# Designing an antibody Fv against an ArsR family transcriptional regulator

Our target is an ArsR family transcriptional regulator from a Hadesarchaea archaeon.

Target sequence: MADEETVLQIVRMLAGGGKKISELASATDLPRWKVARLLKRLEKLGFLRSEDEVKFSPGRPAKIYSLTREGIGFFSKRGLRLVEARRDLASGNSG

Starting Fv, with each chain numbered sequentially: VH: EVQLVESGGGLVQPGGSLRLSCAASGFTLSSYFMSWVRQAPGKGLEWVSLILRNGDTSYADSVKGRFIISRDNSKNTLYLQMNSLRAEDTAVYYCARVSISLNFDVWGQGTTVTVSS VL: DIQLTQSPSFLSASVGDRVTITCRASQGFSMFVAWYQQKPGKAPKLLIYGVSFLQSGVPSRFSGSGSGTEFKLTISSLQPEDFATYYCQQFDLDLTFTFGQGTRLEIK

A model of the two together, with the target as the first chain:
Amino acid sequence: MADEETVLQIVRMLAGGGKKISELASATDLPRWKVARLLKRLEKLGFLRSEDEVKFSPGRPAKIYSLTREGIGFFSKRGLRLVEARRDLASGNSG
Amino acid sequence: EVQLVESGGGLVQPGGSLRLSCAASGFTLSSYFMSWVRQAPGKGLEWVSLILRNGDTSYADSVKGRFIISRDNSKNTLYLQMNSLRAEDTAVYYCARVSISLNFDVWGQGTTVTVSS
Amino acid sequence: DIQLTQSPSFLSASVGDRVTITCRASQGFSMFVAWYQQKPGKAPKLLIYGVSFLQSGVPSRFSGSGSGTEFKLTISSLQPEDFATYYCQQFDLDLTFTFGQGTRLEIK
Repeated sequence: MADEETVLQIVRMLAGGGKKISELASATDLPRWKVARLLKRLEKLGFLRSEDEVKFSPGRPAKIYSLTREGIGFFSKRGLRLVEARRDLASGNSG
Repeated sequence: EVQLVESGGGLVQPGGSLRLSCAASGFTLSSYFMSWVRQAPGKGLEWVSLILRNGDTSYADSVKGRFIISRDNSKNTLYLQMNSLRAEDTAVYYCARVSISLNFDVWGQGTTVTVSS
Repeated sequence: DIQLTQSPSFLSASVGDRVTITCRASQGFSMFVAWYQQKPGKAPKLLIYGVSFLQSGVPSRFSGSGSGTEFKLTISSLQPEDFATYYCQQFDLDLTFTFGQGTRLEIK
């Protein structure tokens, strides 16, 4: 499957906020289809969520992927600093 | 307390069907991924099926097309419908809760299914 | 598809011994590795998750380690209650779980 380092690289990028598939593919130097497949699998596991970008111009909106609270919790144990970008830290983390 | 209790096991002939139930208490079943794991007599653990919070499912190849995992959120109960049963399906069947770290953190006591003529 | 192979399949040791059980995966992906203990007639119990994180309520004599395709469960000072069968487990992003074949540990 996709290697562990690629997953961690994508997660680090998402700690800075939601990203389009094109932005993630460009930064990782991977084909868009490979990044899309990986994002979908992570979304199914509940680590990511997606939504369409808001735009008023013609054309199909791009999907924007973001870390969920569950994803932040899981990947923070792997030594990633994820909390800065979200400002959604609860003082009493889920028990 | 968090608890899972399986029921519905028994003796069934090859080709038959059986429905297992797993009653959850102490937590909301639909808030977790849930799974069935089985263990044939004297053998190791074998994963059977998974249901995600959104209702998507997956199955081991050995049961795909014959077994159906489902849940009833109003009863806080997980099910496994087993069809076209074979002798190799003989096992203790465990219901298990899946943690966010993708492991089985809560297990039931198991229910025994025996497929024999 | 992922295959997990445990070694040894059977181990006999004395109280106080240090015991190590090895799990080797056919492919590397460490973030979802877990270890379970199962006593006769009982359901399995989670010991270690995420390679090396100790589950709440599990004695500190249990530890996990490893990377890539090789993972180890270590019991630093074997106790009589540690007689059990131990299983490693991995999860694949295609939504499938795999268990090792198990290691039976007997106490002399």

Every structure and every effect on binding that we discuss is a computer prediction, not a measurement.

## Heavy S101->M + light D94->F

We begin with heavy S101->M + light D94->F, and get a poorer predicted binder than the start. In CDR-H3, methionine touches target F74 just as serine did. In CDR-L3, phenylalanine lies against target R41 but cannot replace the aspartate's salt bridge. That lost charge pair is a plausible cause, though the substitutions come together. The start remains our working design.

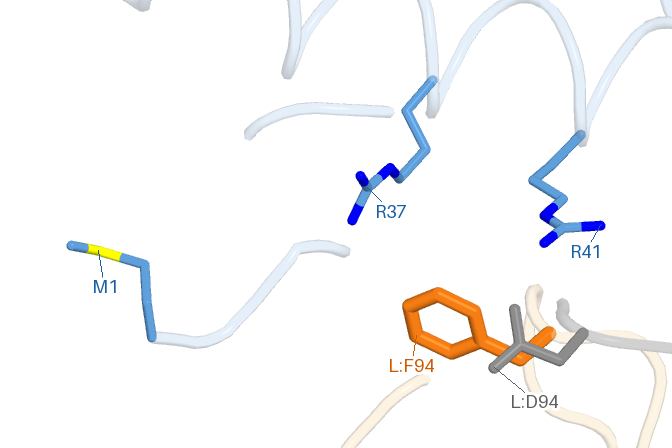
Light D94->F near target R37 and R41, with the old side chain gray, the new one orange and target residues blue. Only one of the repeated predictions is pictured each time, with dashes for its possible hydrogen bonds; a bond that most other predictions lack is treated as absent in the text.

## Light F29->L + M31->F

With light F29->L + M31->F, both in CDR-L1, the modelled interaction gets stronger. Leucine keeps the contacts with target D3 and E4. Light F31, like methionine, meets target E4, F74, F75 and R78, and it also reaches V7 and L8, so a broad ring may fill this largely hydrophobic patch better. Elsewhere, heavy R53 gains a hydrogen bond to the target's L45 backbone, while heavy S101 loosens from F74. We cannot divide the credit, and we carry both substitutions forward.

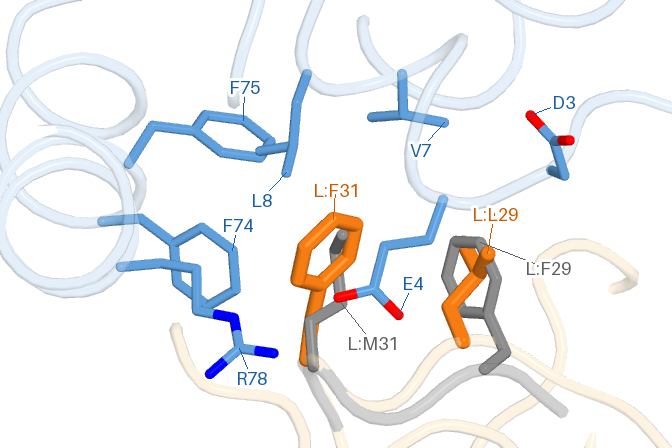
Light M31->F and F29->L among target D3, E4, V7, L8, F74, F75 and R78.

## Heavy S101->D

On its own, heavy S101->D is predicted to be beneficial. The serine only grazed target F74, whereas aspartate forms a salt bridge with target R78. Light Y49 and F53 also settle against target K77 and R78, respectively. This stretch of helix is positively charged, and giving it an acidic partner probably explains the gain. Heavy D101 joins the working design.

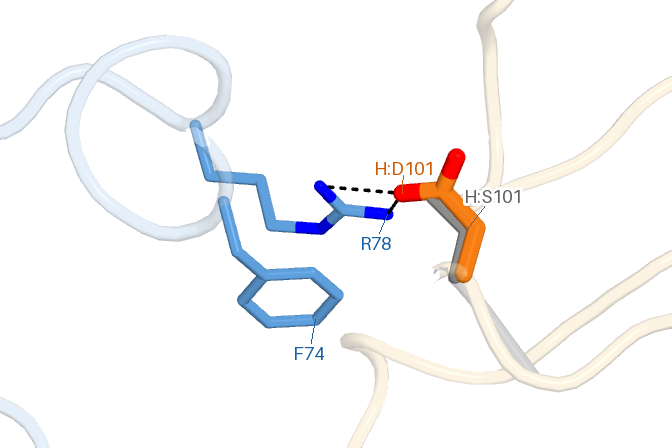
Heavy S101->D beside target F74 and R78.

## Heavy D56->R + light F31->L

The candidate heavy D56->R + light F31->L is a far poorer predicted binder. In CDR-H2, a salt bridge to target K44 gives way to two positive charges side by side. The smaller light L31 keeps its backbone hydrogen bond to target R78 but no longer reaches L8 or F75. Repulsion and an underfilled patch could both contribute, and we keep neither substitution.

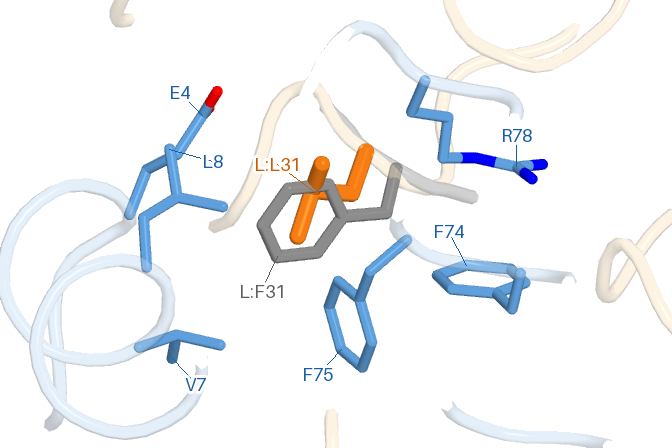
Light F31->L with target E4, V7, L8, F74, F75 and R78.

## Heavy I100->Y + light L29->I

Next, heavy I100->Y + light L29->I underperforms in silico. Heavy I100 rested on target F47 and E70, but tyrosine only brushes F47 and F74, suggesting that the ring fits poorly here. Light I29 holds target E4 and lets go of D3. Target F47 also loses light F32, although it gains heavy L102. The working design stays as it is.

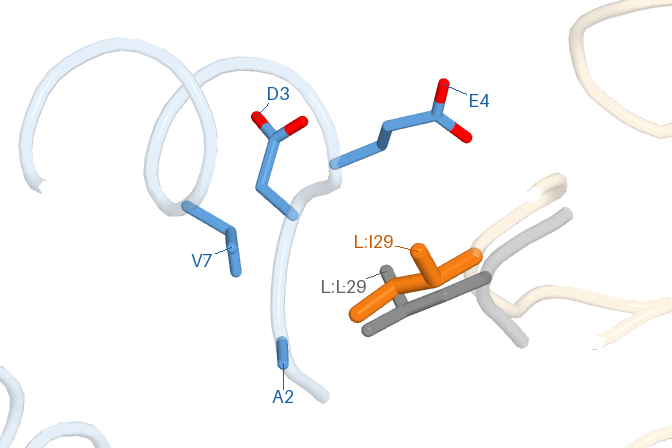
Light L29->I near target A2, D3, E4 and V7.

## Heavy F104->M

Heavy F104->M is predicted to be neutral. This position belongs to CDR-H3, yet neither side chain makes a lasting contact with the target, which probably explains why exchanging one hydrophobic residue for another matters so little. We retain phenylalanine.

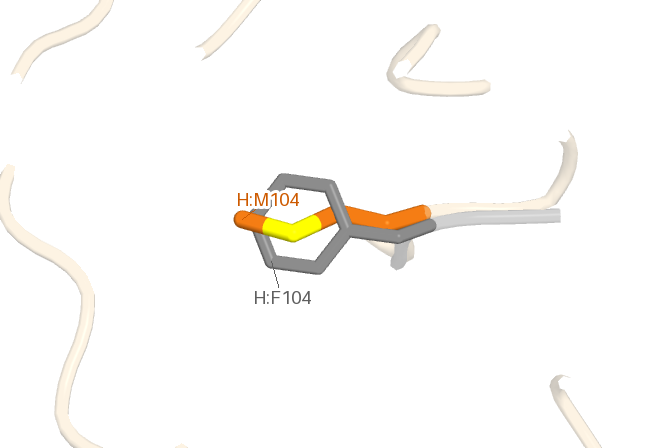
Heavy F104->M, with no target residue close enough to be drawn.

## Light F31->M + F53->D

Light F31->M + F53->D is inferior by the score. Restoring methionine gives up target V7. In CDR-L2, light F53 lay along target K77 and R78, and you might expect aspartate to pair with them. Instead it hardly reaches either, and light Y49 loses its hold on K77 too. An opposite charge seems useful only if it can get to its partner. Both substitutions are dropped.

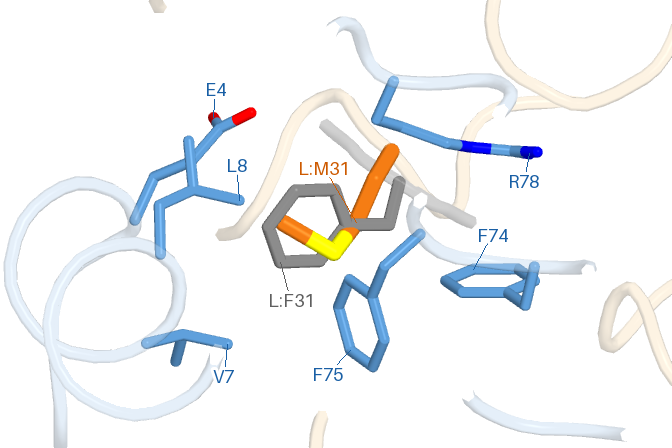
Light F31->M among target E4, V7, L8, F74, F75 and R78.

## Light L29->N

When we make light L29->N alone, the modelled interaction gets weaker. Leucine sat against target D3 and E4, while asparagine finds no stable contact, and nearby light F31 loses its packing against target R78. Although those two target neighbours are acidic, a nonpolar side chain appears to seat the loop better than this small polar one. Leucine stays.

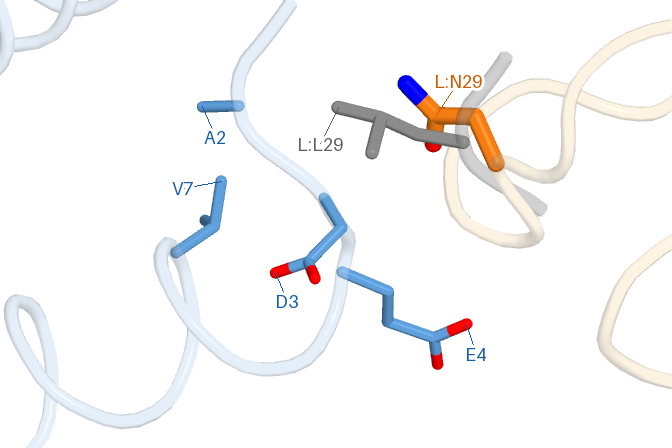
Light L29->N beside target A2, D3, E4 and V7.

## Light L29->I + L93->Q

Light L29->I + L93->Q is predicted to be strongly deleterious. In CDR-L3, glutamine preserves the contact with target R41 and adds a backbone hydrogen bond to it. But light I29 comes away from target D3 and E4, and light S30 loses its backbone hydrogen bond to E4. The loosened CDR-L1 is the likelier problem, although we have not tested glutamine alone. We keep both leucines.

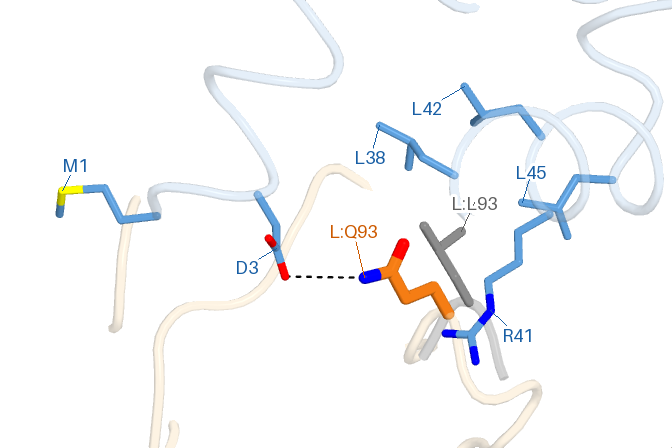
Light L93->Q with target L38, R41, L42 and L45.

## Light L29->F + Y49->A

Now take light L29->F + Y49->A, which gives a poorer predicted binder. The returning phenylalanine covers target D3 and E4 and adds V7. At framework position 49, alanine is too short for the packing and hydrogen bond that tyrosine offered target K77. That loss may matter, but so may the ring at 29, despite its extra contact. Neither is carried forward.

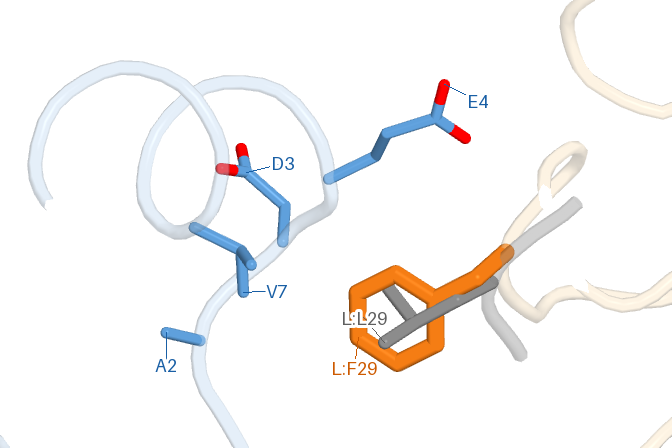
Light L29->F near target A2, D3, E4 and V7.

## Heavy D101->E + light Y49->L

Heavy D101->E + light Y49->L performs about as well as the working design in silico. The longer glutamate keeps the salt bridge to target R78, adds one to K77 and touches F74. Meanwhile, light L49 lacks tyrosine's hydrogen bond and only skims target K77. A gain and a loss may cancel, or both may be minor. The working design is unchanged.

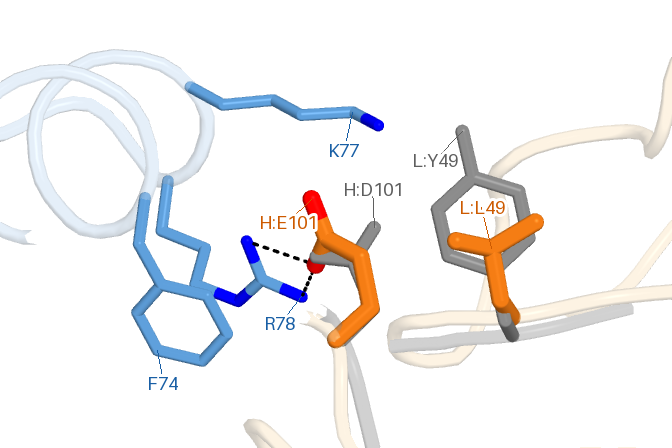
Heavy D101->E and light Y49->L facing target F74, K77 and R78.

## Heavy F33->H + light F53->L

The pair heavy F33->H + light F53->L is superior by the score. In CDR-H1, histidine only brushes target K44 and L45, where phenylalanine rested on L45. Light L53 keeps target K77 but gives up R78, and light Y49 loses its grip on K77. Heavy L102 does gain target F47, but it also did so in poorer candidates, so these contacts do not explain the improvement. Both substitutions enter the working design, in which heavy D101 touches target F74 and bridges both K77 and R78.

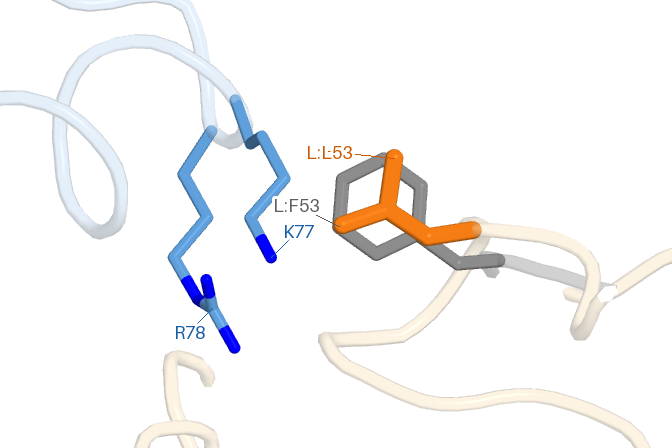
Light F53->L beside target K77 and R78.

## Light L29->I + S30->W

With light L29->I + S30->W, the modelled interaction weakens. Tryptophan spreads over target E4, V7, L42 and F75, but serine's hydrogen bonds to E4 disappear, and light I29 scarcely meets that residue. Heavy D101 also leaves target F74, and light F32 leaves F47. The added bulk may displace the binder more than it helps, though isoleucine has appeared in poorer candidates before. We discard the pair.

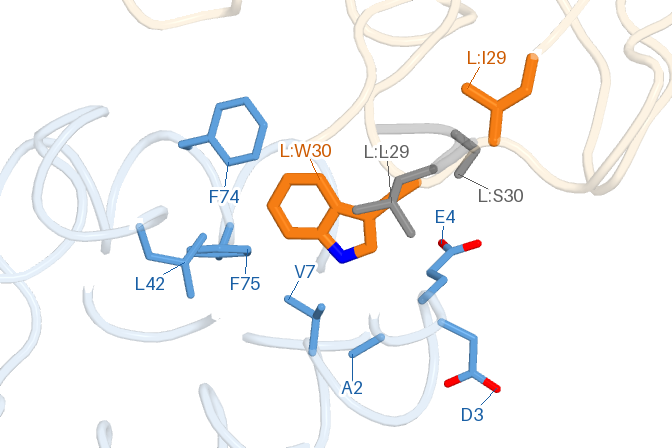
Light S30->W and L29->I with target D3, E4, V7, L42 and F75.

## Light L53->I

Light L53->I leaves the modelled interaction essentially unchanged. Both isomers lie against target K77, so this site seems tolerant of where the side chain branches. Heavy D101 loses its contact with target F74 at no evident cost, hinting that its charge is what counts. We stay with leucine.

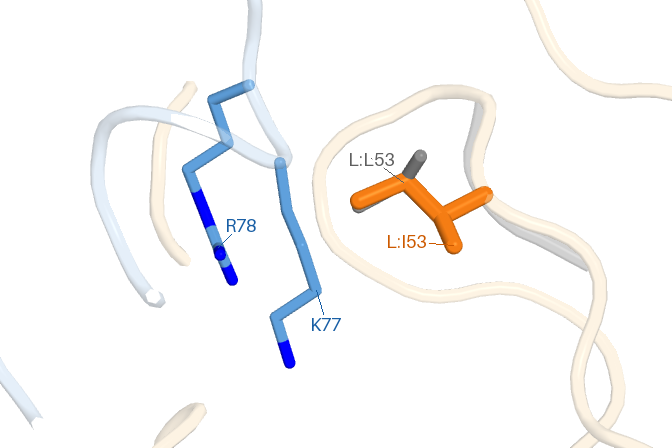
Light L53->I next to target K77 and R78.

## Heavy D101->I + light Y49->R

Heavy D101->I + light Y49->R underperforms by a wide margin in silico. Isoleucine still touches target F74, but the salt bridges to K77 and R78 are gone. Arginine replaces a marginally involved tyrosine and brings a positive charge close to target K77. We have removed attraction and added repulsion at the same basic patch, which probably accounts for the drop. Neither substitution survives.

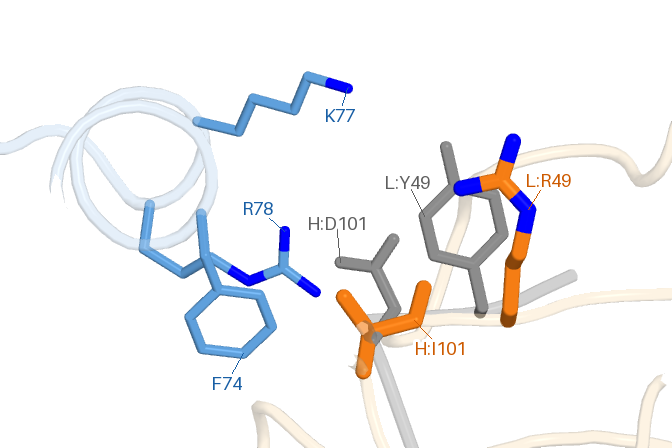
Heavy D101->I and light Y49->R near target F74, K77 and R78.

## Light Y49->D + G50->D

What about light Y49->D + G50->D? This candidate is far inferior by the score. Light D49 makes only glancing contact with target K77. Light D50, in CDR-L2, goes well beyond glycine, meeting target K77 and R78 and forming a salt bridge with R78. Yet heavy D101 slips off target F74, and light F32 off F47. Perhaps the acids crowd one another, or the loop needs glycine's small size and flexibility; the contacts do not settle it. We keep tyrosine and glycine.

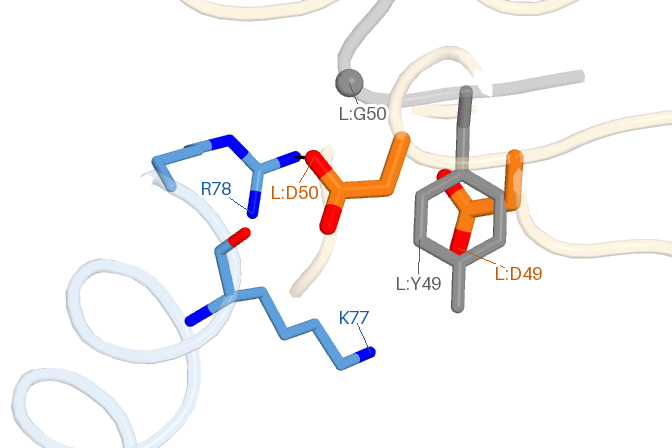
Light G50->D and Y49->D beside target K77 and R78.

## Light S30->T + Y49->P

Light S30->T + Y49->P is predicted to be deleterious. Threonine trades the hydrogen bonds to target E4 for one to the A2 backbone and a contact with V7, and light L29 and F31 both lose their packing against E4. Proline makes no lasting contact and may strain the framework. New contacts from heavy L102 and light V51 apparently do not compensate, so the working design stands.

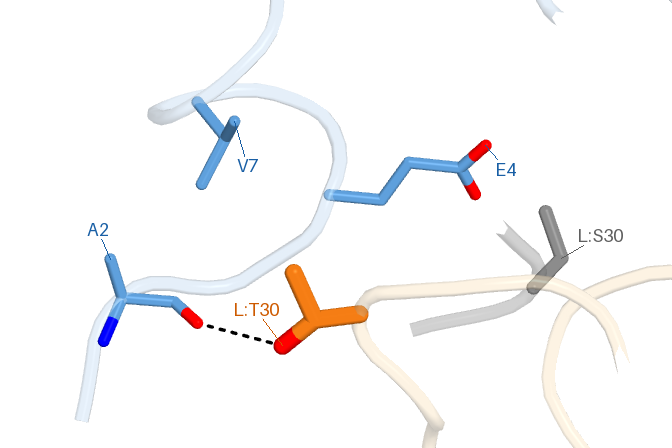
Light S30->T near target A2, E4 and V7, with the old binder laid onto the new pose.

## Heavy D101->E + light L95->M

For heavy D101->E + light L95->M, the predicted effect is neutral. Glutamate reproduces aspartate's contact with target F74 and its salt bridges to K77 and R78. In CDR-L3, methionine reaches target R41, K44 and L45, where leucine only grazed L45, but the extra contact brings no clear benefit. We adopt neither.

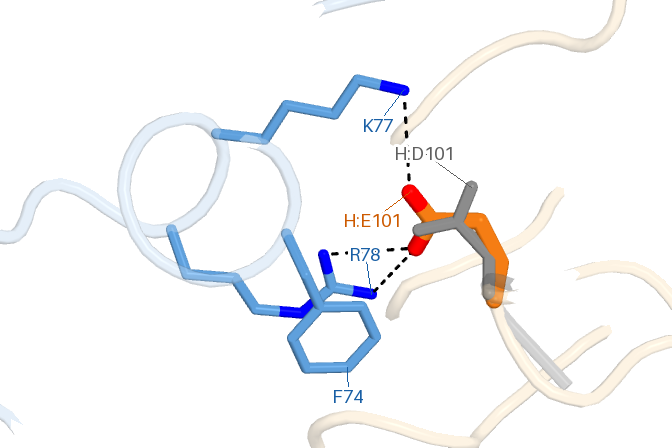
Heavy D101->E with target F74, K77 and R78.

## What this target wants from a binder

Our best design carries heavy F33->H + S101->D and light F29->L + M31->F + F53->L. It is a far better predicted binder than the start, and its interface is modelled with confidence.

Final Fv: VH: EVQLVESGGGLVQPGGSLRLSCAASGFTLSSYHMSWVRQAPGKGLEWVSLILRNGDTSYADSVKGRFIISRDNSKNTLYLQMNSLRAEDTAVYYCARVSIDLNFDVWGQGTTVTVSS VL: DIQLTQSPSFLSASVGDRVTITCRASQGLSFFVAWYQQKPGKAPKLLIYGVSLLQSGVPSRFSGSGSGTEFKLTISSLQPEDFATYYCQQFDLDLTFTFGQGTRLEIK

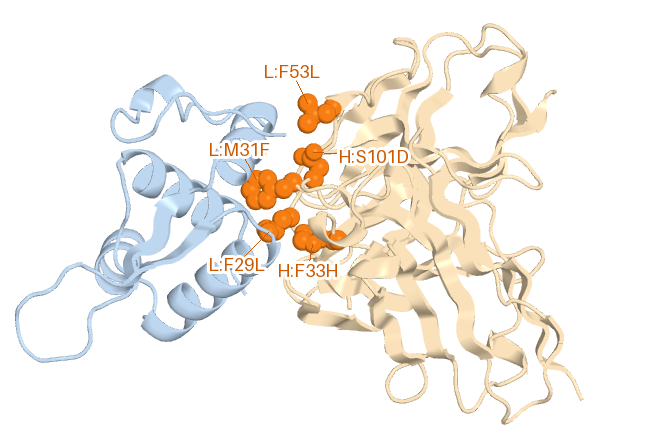
The whole final complex, with the target pale blue, the binder pale orange and side chains that differ from the start as orange spheres.

The predictions favor a well-filled hydrophobic centre. Light F31 places an aromatic ring against target V7, L8, F74 and F75, with a backbone hydrogen bond to R78. Light F32 and heavy I100 and L102 gather around target F47, and light F91 covers L45. At target D3 and E4, the preferred arrangement is leucine at light 29 beside a small, hydrogen-bonding serine at light 30.

Around that centre, they favor charges placed within reach of a partner. Heavy 101 wants an acid, aspartate or glutamate, for target K77 and R78, and the aspartate is the one improvement we can assign to a single substitution. Heavy D56 pairs with target K44, supported by heavy L52, and heavy R53 pairs with target E70. At light 53, either leucine or isoleucine serves against target K77.

They disfavor asparagine at light 29 and, with the caution due to paired substitutions, isoleucine there, larger residues at light 30, tyrosine at heavy 100, loss of the acid at light 94, and positive charges facing target K44 or K77. Extra aspartates at light 49, 50 and 53 also appear only in poorer candidates. In these models, adding a contact is no guarantee of progress, especially when the existing hold on target E4, F47 or the basic patch suffers.